# Swapping side chains on a nanobody against an NTF2 family protein

The starting design is a 123-residue nanobody that lays its CDR3 loop across a largely helical, lysine-rich face of its target, a nuclear transport factor 2 (NTF2) family protein from Flavobacteriaceae. Framework residues Tyr37, Asp44, Arg45 and Leu47 rest against the target's C-terminal region.

Target sequence: MKYTLFLLTLLCILTGCTQQEATSKETVTAYYKAVAEGNYKEMSRLISDSITITAGDYVMPFNKESYYEQFKWDSVFKPSYKVVSIESDSEQVIATVAVSSLRFAFLKNNPLTCSHKIYFHEGKITKLEEITCKDVNWDVWQQERDSLVAWTARNHPELDNFINDLSMKGAIKYKKAVALYVGRGGE

Starting nanobody: QVQLVESGGGLAKPGGSLRLSCVATGTISSINTKGWYRQAPGKDRELVAEITSGGSATYADSVKGRFTISRDDAKNAVYLQMSDLKSEDTAVYYCNIEDINETEEYFSVDLYWGQGTRVTVSS

Every structure and binding effect here comes from computation, with nothing measured in an experiment. Numbering runs sequentially along each chain rather than following an antibody scheme. Each trial modifies the best design so far, called the parent, and all swaps are in the nanobody.

## Trial 1: Asp110Glu

Problem: Asp110 in CDR3 forms a salt bridge with target Lys78. What does a longer acid do?

Solution: Predicted binding is essentially unchanged, and the parent stays. Glu110 makes the same bridge, suggesting that either length can reach the flexible lysine.

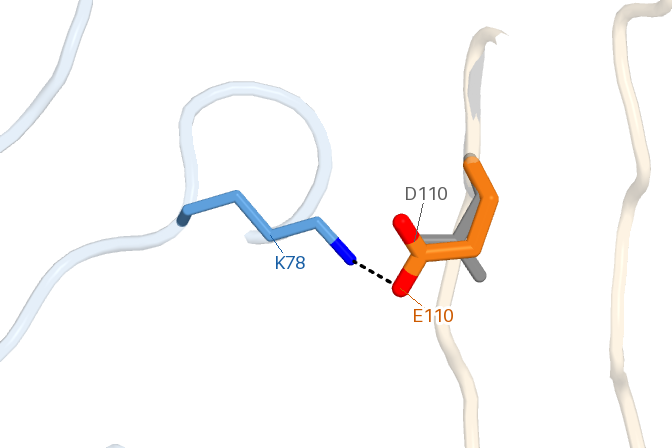
Asp110Glu beside target Lys78, with the old side chain gray, the new one orange and target residues blue. Throughout, dashed lines are the polar contacts of just the one model drawn; only those that persist from model to model count as bonds in the text.

## Trial 2: Glu102Tyr

Problem: Glu102 in CDR3 hydrogen-bonds to target Tyr68 and pairs with target Lys72. Can an aromatic ring take its place?

Solution: The calculation strongly disfavors the swap, which is dropped. No reliable pose emerges, so the cause is uncertain, though this particular parent may struggle to seat a ring here.

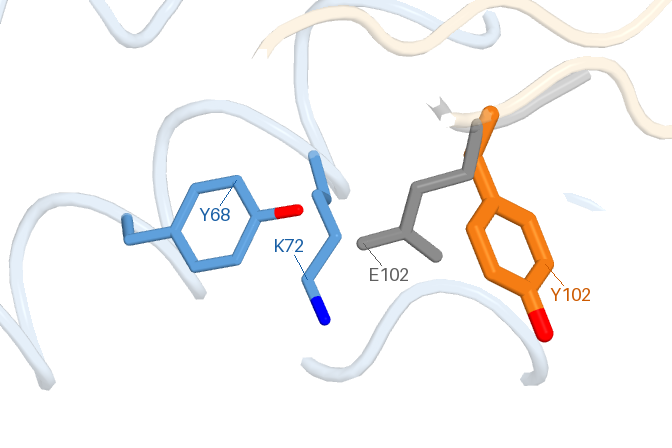
Glu102Tyr with target Tyr68 and Lys72.

## Trial 3: Asp110Lys

Problem: What happens if Asp110, the partner of target Lys78, reverses its charge?

Solution: This is predicted to impair binding severely and is discarded. The model cannot place the nanobody with confidence, plausibly because an attraction to Lys78 has become a repulsion.

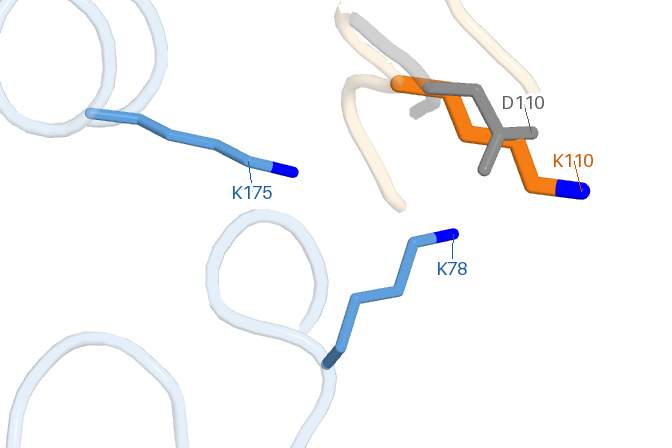
Asp110Lys laid onto the parent's pose, near target Lys78 and Lys175.

## Trial 4: Glu98Trp and Leu111Phe

Problem: In CDR3, Glu98 touches target Ile172 and forms a salt bridge with target Lys176, while Leu111 lies against target Lys175 and Lys176. How do aromatics fare at both positions?

Solution: The pair is disfavored by the calculation and set aside. Trp98 touches the same residues without the bridge, and Phe111 retains only Lys175. Nanobody Ile100 also loses target Ile172, and Glu102 loses its bridge to target Lys72. The missing charge may matter, but neither swap is isolated.

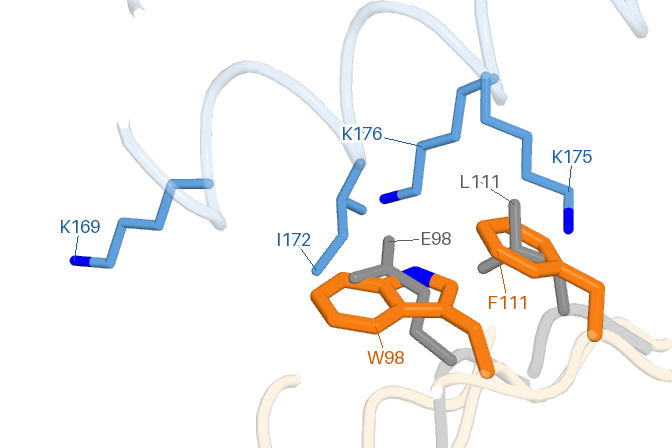
Glu98Trp and Leu111Phe with target Lys169, Ile172, Lys175 and Lys176.

## Trial 5: Glu98Met

Problem: Can a flexible, uncharged side chain stand in for Glu98 against target Ile172 and Lys176?

Solution: Predicted binding weakens, so the parent stays. Met98 keeps Ile172 but loses Lys176. As with tryptophan, hydrophobic contact seems a poor substitute for the salt bridge.

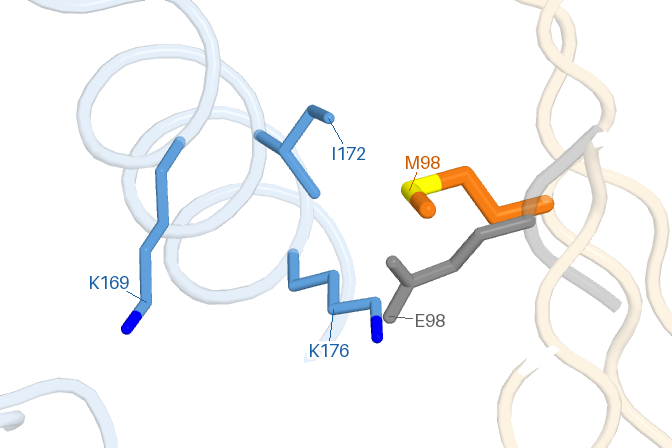
Glu98Met with target Lys169, Ile172 and Lys176.

## Trial 6: Leu111Arg

Problem: Leu111 rests against target Lys175 and Lys176. What does arginine do there?

Solution: The swap is heavily disfavored by the calculation and goes no further. The pose becomes uncertain. The lysines' hydrocarbon stems can suit a nonpolar neighbor, but their charged tips probably repel arginine.

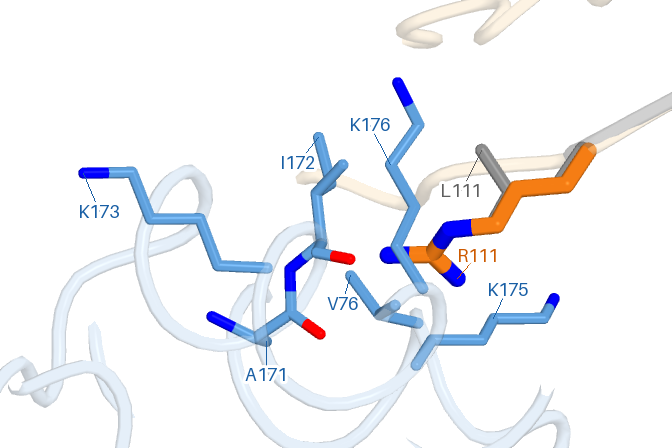
Leu111Arg laid onto the parent's pose, among target Val76, Ala171, Ile172, Lys173, Lys175 and Lys176.

## Trial 7: Glu102Ser, Tyr106Arg and Leu111Phe

Problem: Glu102 engages target Tyr68 and Lys72, and Leu111 meets target Lys175 and Lys176. Tyr106, also in CDR3, covers target Gly38 and Asn39, hydrogen-bonding to the latter. What follows when all three change?

Solution: The calculation shows no clear preference, and the parent remains. Ser102 makes a backbone hydrogen bond to Tyr68, Arg106 only grazes target Glu37 and Gly38, and Phe111 adds target Ile172 to the two lysines. Nanobody Glu104 gains backbone hydrogen bonds with target Tyr40 and Lys41, plus contact with Tyr68. Gains and losses may cancel.

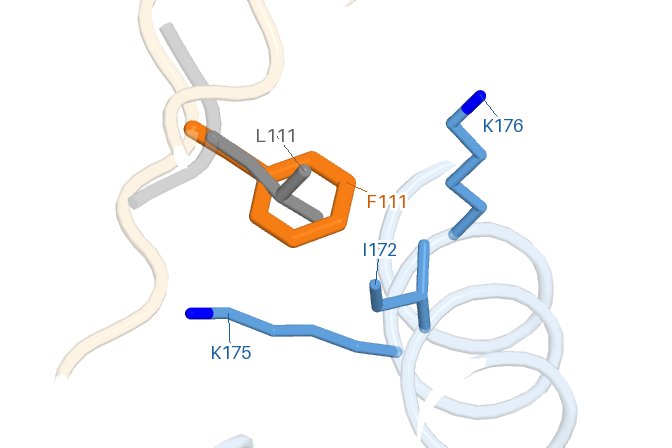
Leu111Phe with target Ile172, Lys175 and Lys176.

## Trial 8: Phe107Trp

Problem: Phe107 in CDR3 nestles among target Lys72, Ser75 and Met168. How does a larger ring fare?

Solution: A large loss of binding is predicted, and phenylalanine stays. The variant has no dependable pose, perhaps because the space is too tight for tryptophan.

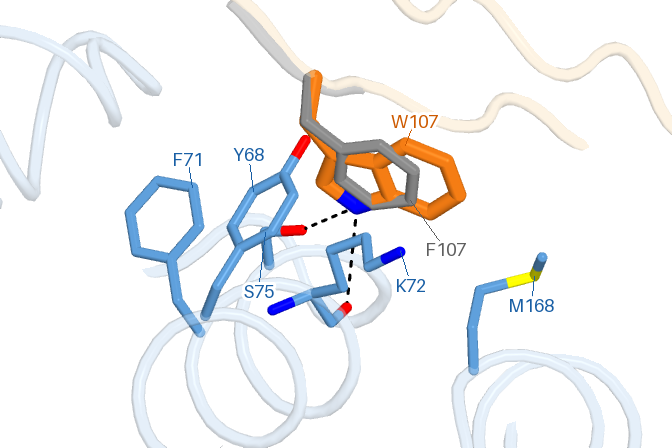
Phe107Trp with target Tyr68, Phe71, Lys72, Ser75 and Met168.

## Trial 9: Tyr106Phe

Problem: Tyr106 contacts target Gly38 and hydrogen-bonds to target Asn39. Does its hydroxyl matter?

Solution: Predicted binding hardly moves, and the swap is not kept. Phe106 merely brushes Gly38 and loses Asn39, so those contacts apparently contribute little.

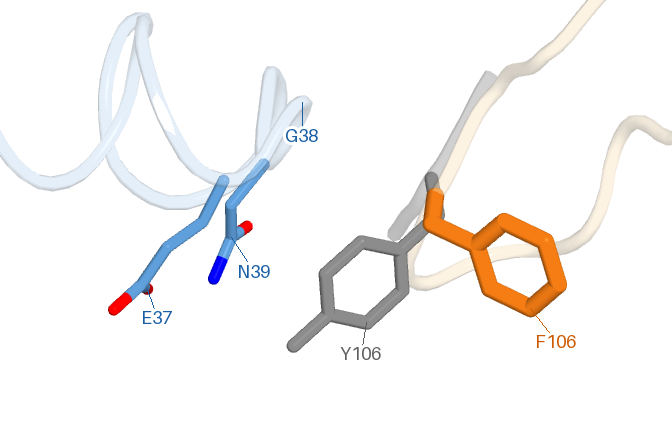
Tyr106Phe with target Glu37, Gly38 and Asn39.

## Trial 10: Thr33Asp and Glu98Asp

Problem: Thr33 in CDR1 has no consistent target contact, while Glu98 meets target Ile172 and Lys176. What does aspartate do at both sites?

Solution: The pair is predicted to improve binding and becomes the parent. Asp33 forms a salt bridge with target Lys169. Asp98 gives up Ile172 but keeps its bridge to Lys176, while Glu50 in CDR2 loses its own to that lysine. Engaging another lysine may explain the gain, though the swaps' shares cannot be separated.

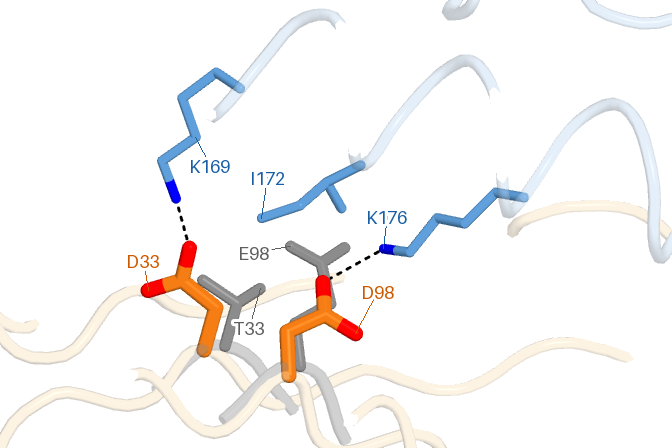
Glu98Asp and Thr33Asp with target Lys169, Ile172 and Lys176.

## Trial 11: Ile31Asn, Ser108Asp and Asp110Glu

Problem: Ile31 in CDR1 makes no lasting target contact. In CDR3, Ser108 skims target Lys78 and Asp110 pairs with it. How do these swaps work together?

Solution: The calculation favors the set, and all three carry forward. Asp108 and Glu110 both form salt bridges with Lys78, while Asn31 remains unengaged. The added acid is a plausible cause, since Asp110Glu alone was neutral earlier, but it is not tested separately.

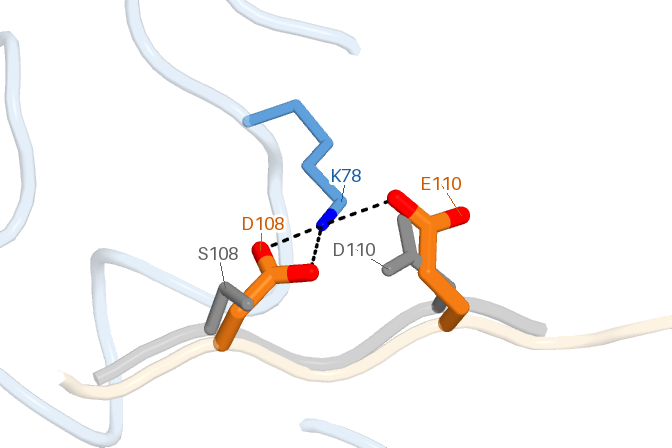
Asp110Glu and Ser108Asp with target Lys78.

## Trial 12: Ile100Leu and Phe107Leu

Problem: Ile100 in CDR3 sits on target Met168 and Ile172. Phe107 now touches target Phe71, Lys72, Ser75 and Met168. Can leucine serve at both positions?

Solution: These swaps are predicted to impair binding and are dropped. Leu100 loses Ile172, and Leu107 loses Phe71 while keeping a backbone hydrogen bond with target Gly38. Nanobody Glu102 and Val109 also shed packing contacts. Nonpolar shape seems to matter, and a new hydrogen bond from nanobody Tyr37 to target Lys176 does not compensate.

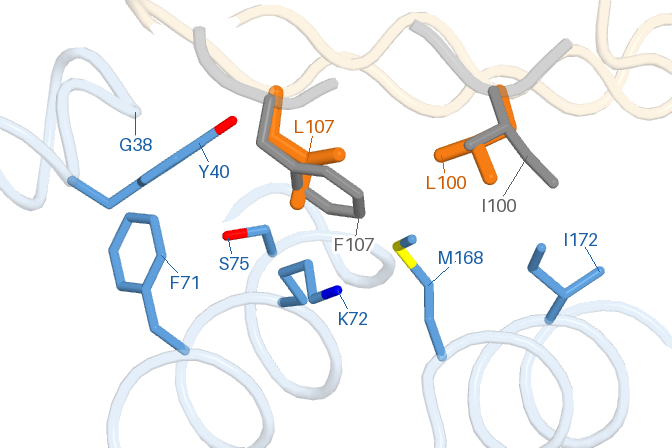
Phe107Leu and Ile100Leu with target Gly38, Tyr40, Phe71, Lys72, Ser75, Met168 and Ile172.

## Trial 13: Glu102Tyr

Problem: Glu102 still hydrogen-bonds to target Tyr68, lies against it and pairs with target Lys72. What does tyrosine do in the current parent?

Solution: This time the swap is favored by the calculation, and it is adopted. Tyr102 rests on Lys72 and target Met168. Nanobody Glu104 gains backbone hydrogen bonds with target Tyr40 and Lys41 and touches Tyr68, while Val109 lets go of target Val76, Lys78 and Met168. The contacts do not explain the reversal from trial 2, but the acids added since may anchor the loop enough to accommodate the ring.

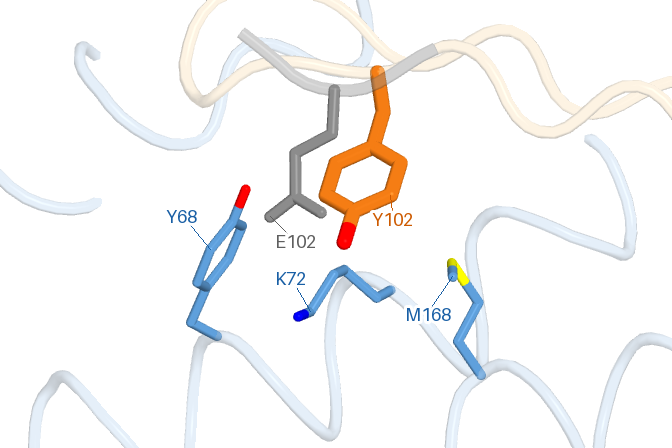
Glu102Tyr with target Tyr68, Lys72 and Met168.

## Trial 14: Phe107Leu

Problem: Phe107 now contacts target Lys72, Ser75, Val76 and Met168. What does leucine do on its own?

Solution: The calculation disfavors it, leaving the parent in place. Leu107 misses Val76, although nanobody Val109 regains that residue and a backbone hydrogen bond to target Lys78. Leucine probably underfills a space that tryptophan overfills.

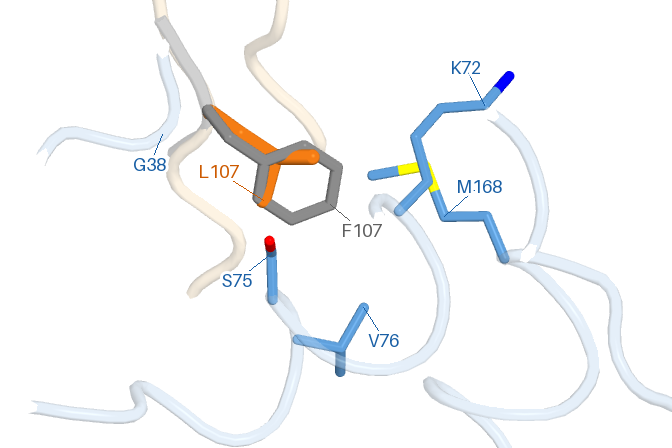
Phe107Leu with target Gly38, Lys72, Ser75, Val76 and Met168.

## Trial 15: Glu105Gly, Glu110Leu and Leu111Tyr

Problem: In CDR3, Glu105 and Glu110 form salt bridges with target Lys41 and Lys78 respectively, and Leu111 lies on target Lys175 and Lys176. What comes of changing all three?

Solution: Predicted binding falls sharply, and the set is discarded. No trustworthy pose is found. Removing acids that face lysines is a likely cause, though a looser backbone from glycine or tyrosine's bulk could contribute.

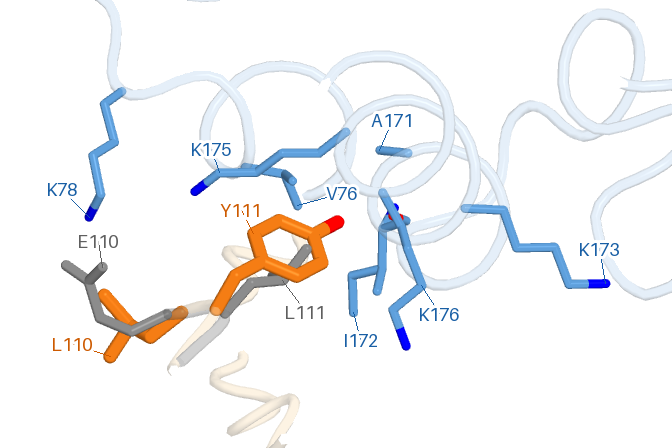
Leu111Tyr and Glu110Leu laid onto the parent's pose, near target Val76, Lys78, Ala171, Ile172, Lys173, Lys175 and Lys176.

## Trial 16: Thr103Asp

Problem: Thr103 in CDR3 makes only glancing contact with target Tyr68. What does an acid do here?

Solution: The predicted effect on binding is negligible, so threonine stays. Asp103 is just as peripheral, though nanobody Asp44 gains contact with target Trp151. Extra negative charge seems to offer little without a positive partner.

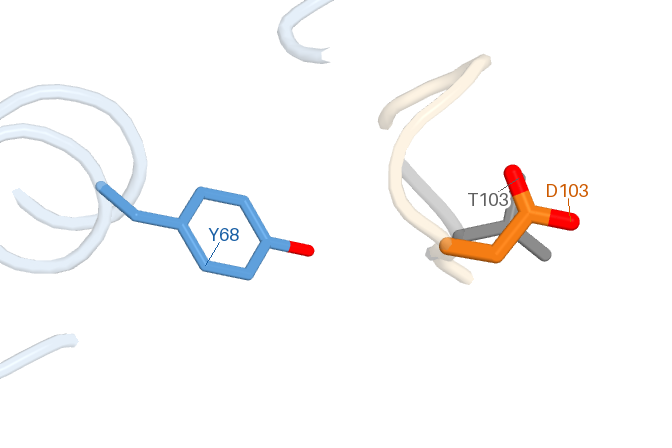
Thr103Asp with target Tyr68.

## What this target wants

The best design comes from trial 13 and carries Ile31Asn, Thr33Asp, Glu98Asp, Glu102Tyr, Ser108Asp and Asp110Glu. The calculation favors it strongly over the start and models its interface with confidence.

Final nanobody: QVQLVESGGGLAKPGGSLRLSCVATGTISSNNDKGWYRQAPGKDRELVAEITSGGSATYADSVKGRFTISRDDAKNAVYLQMSDLKSEDTAVYYCNIDDINYTEEYFDVELYWGQGTRVTVSS

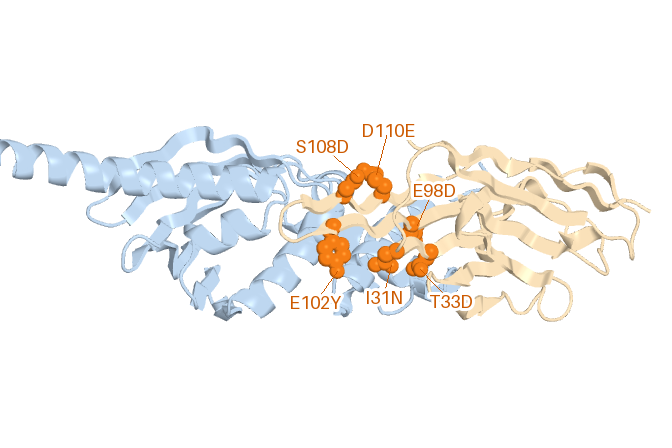
The final complex, with the target pale blue, the nanobody pale orange and side chains that differ from the start as orange spheres.

The predictions favor acids facing the target's lysines: nanobody Asp98 at Lys176, Glu or Asp at 110 at Lys78, and probably Glu105 at Lys41. Asp33 and Asp108 arrive in favored combinations, but their salt bridges are not evident in the final model.

They also favor closely fitted nonpolar side chains. Nanobody Phe107 suits the space by target Lys72, Ser75, Val76 and Met168, Ile100 covers target Met168 and Ile172, and Leu111 lies along target Lys175 and Lys176. Tyr102 is favored only in the later, more acidic parent. Positions 103 and 106 appear more forgiving, and the framework contacts go untested.

By these predictions, a designer should avoid positive charge at 110 or 111, hydrophobic replacements for the acid at 98, and either enlarging or shrinking Phe107.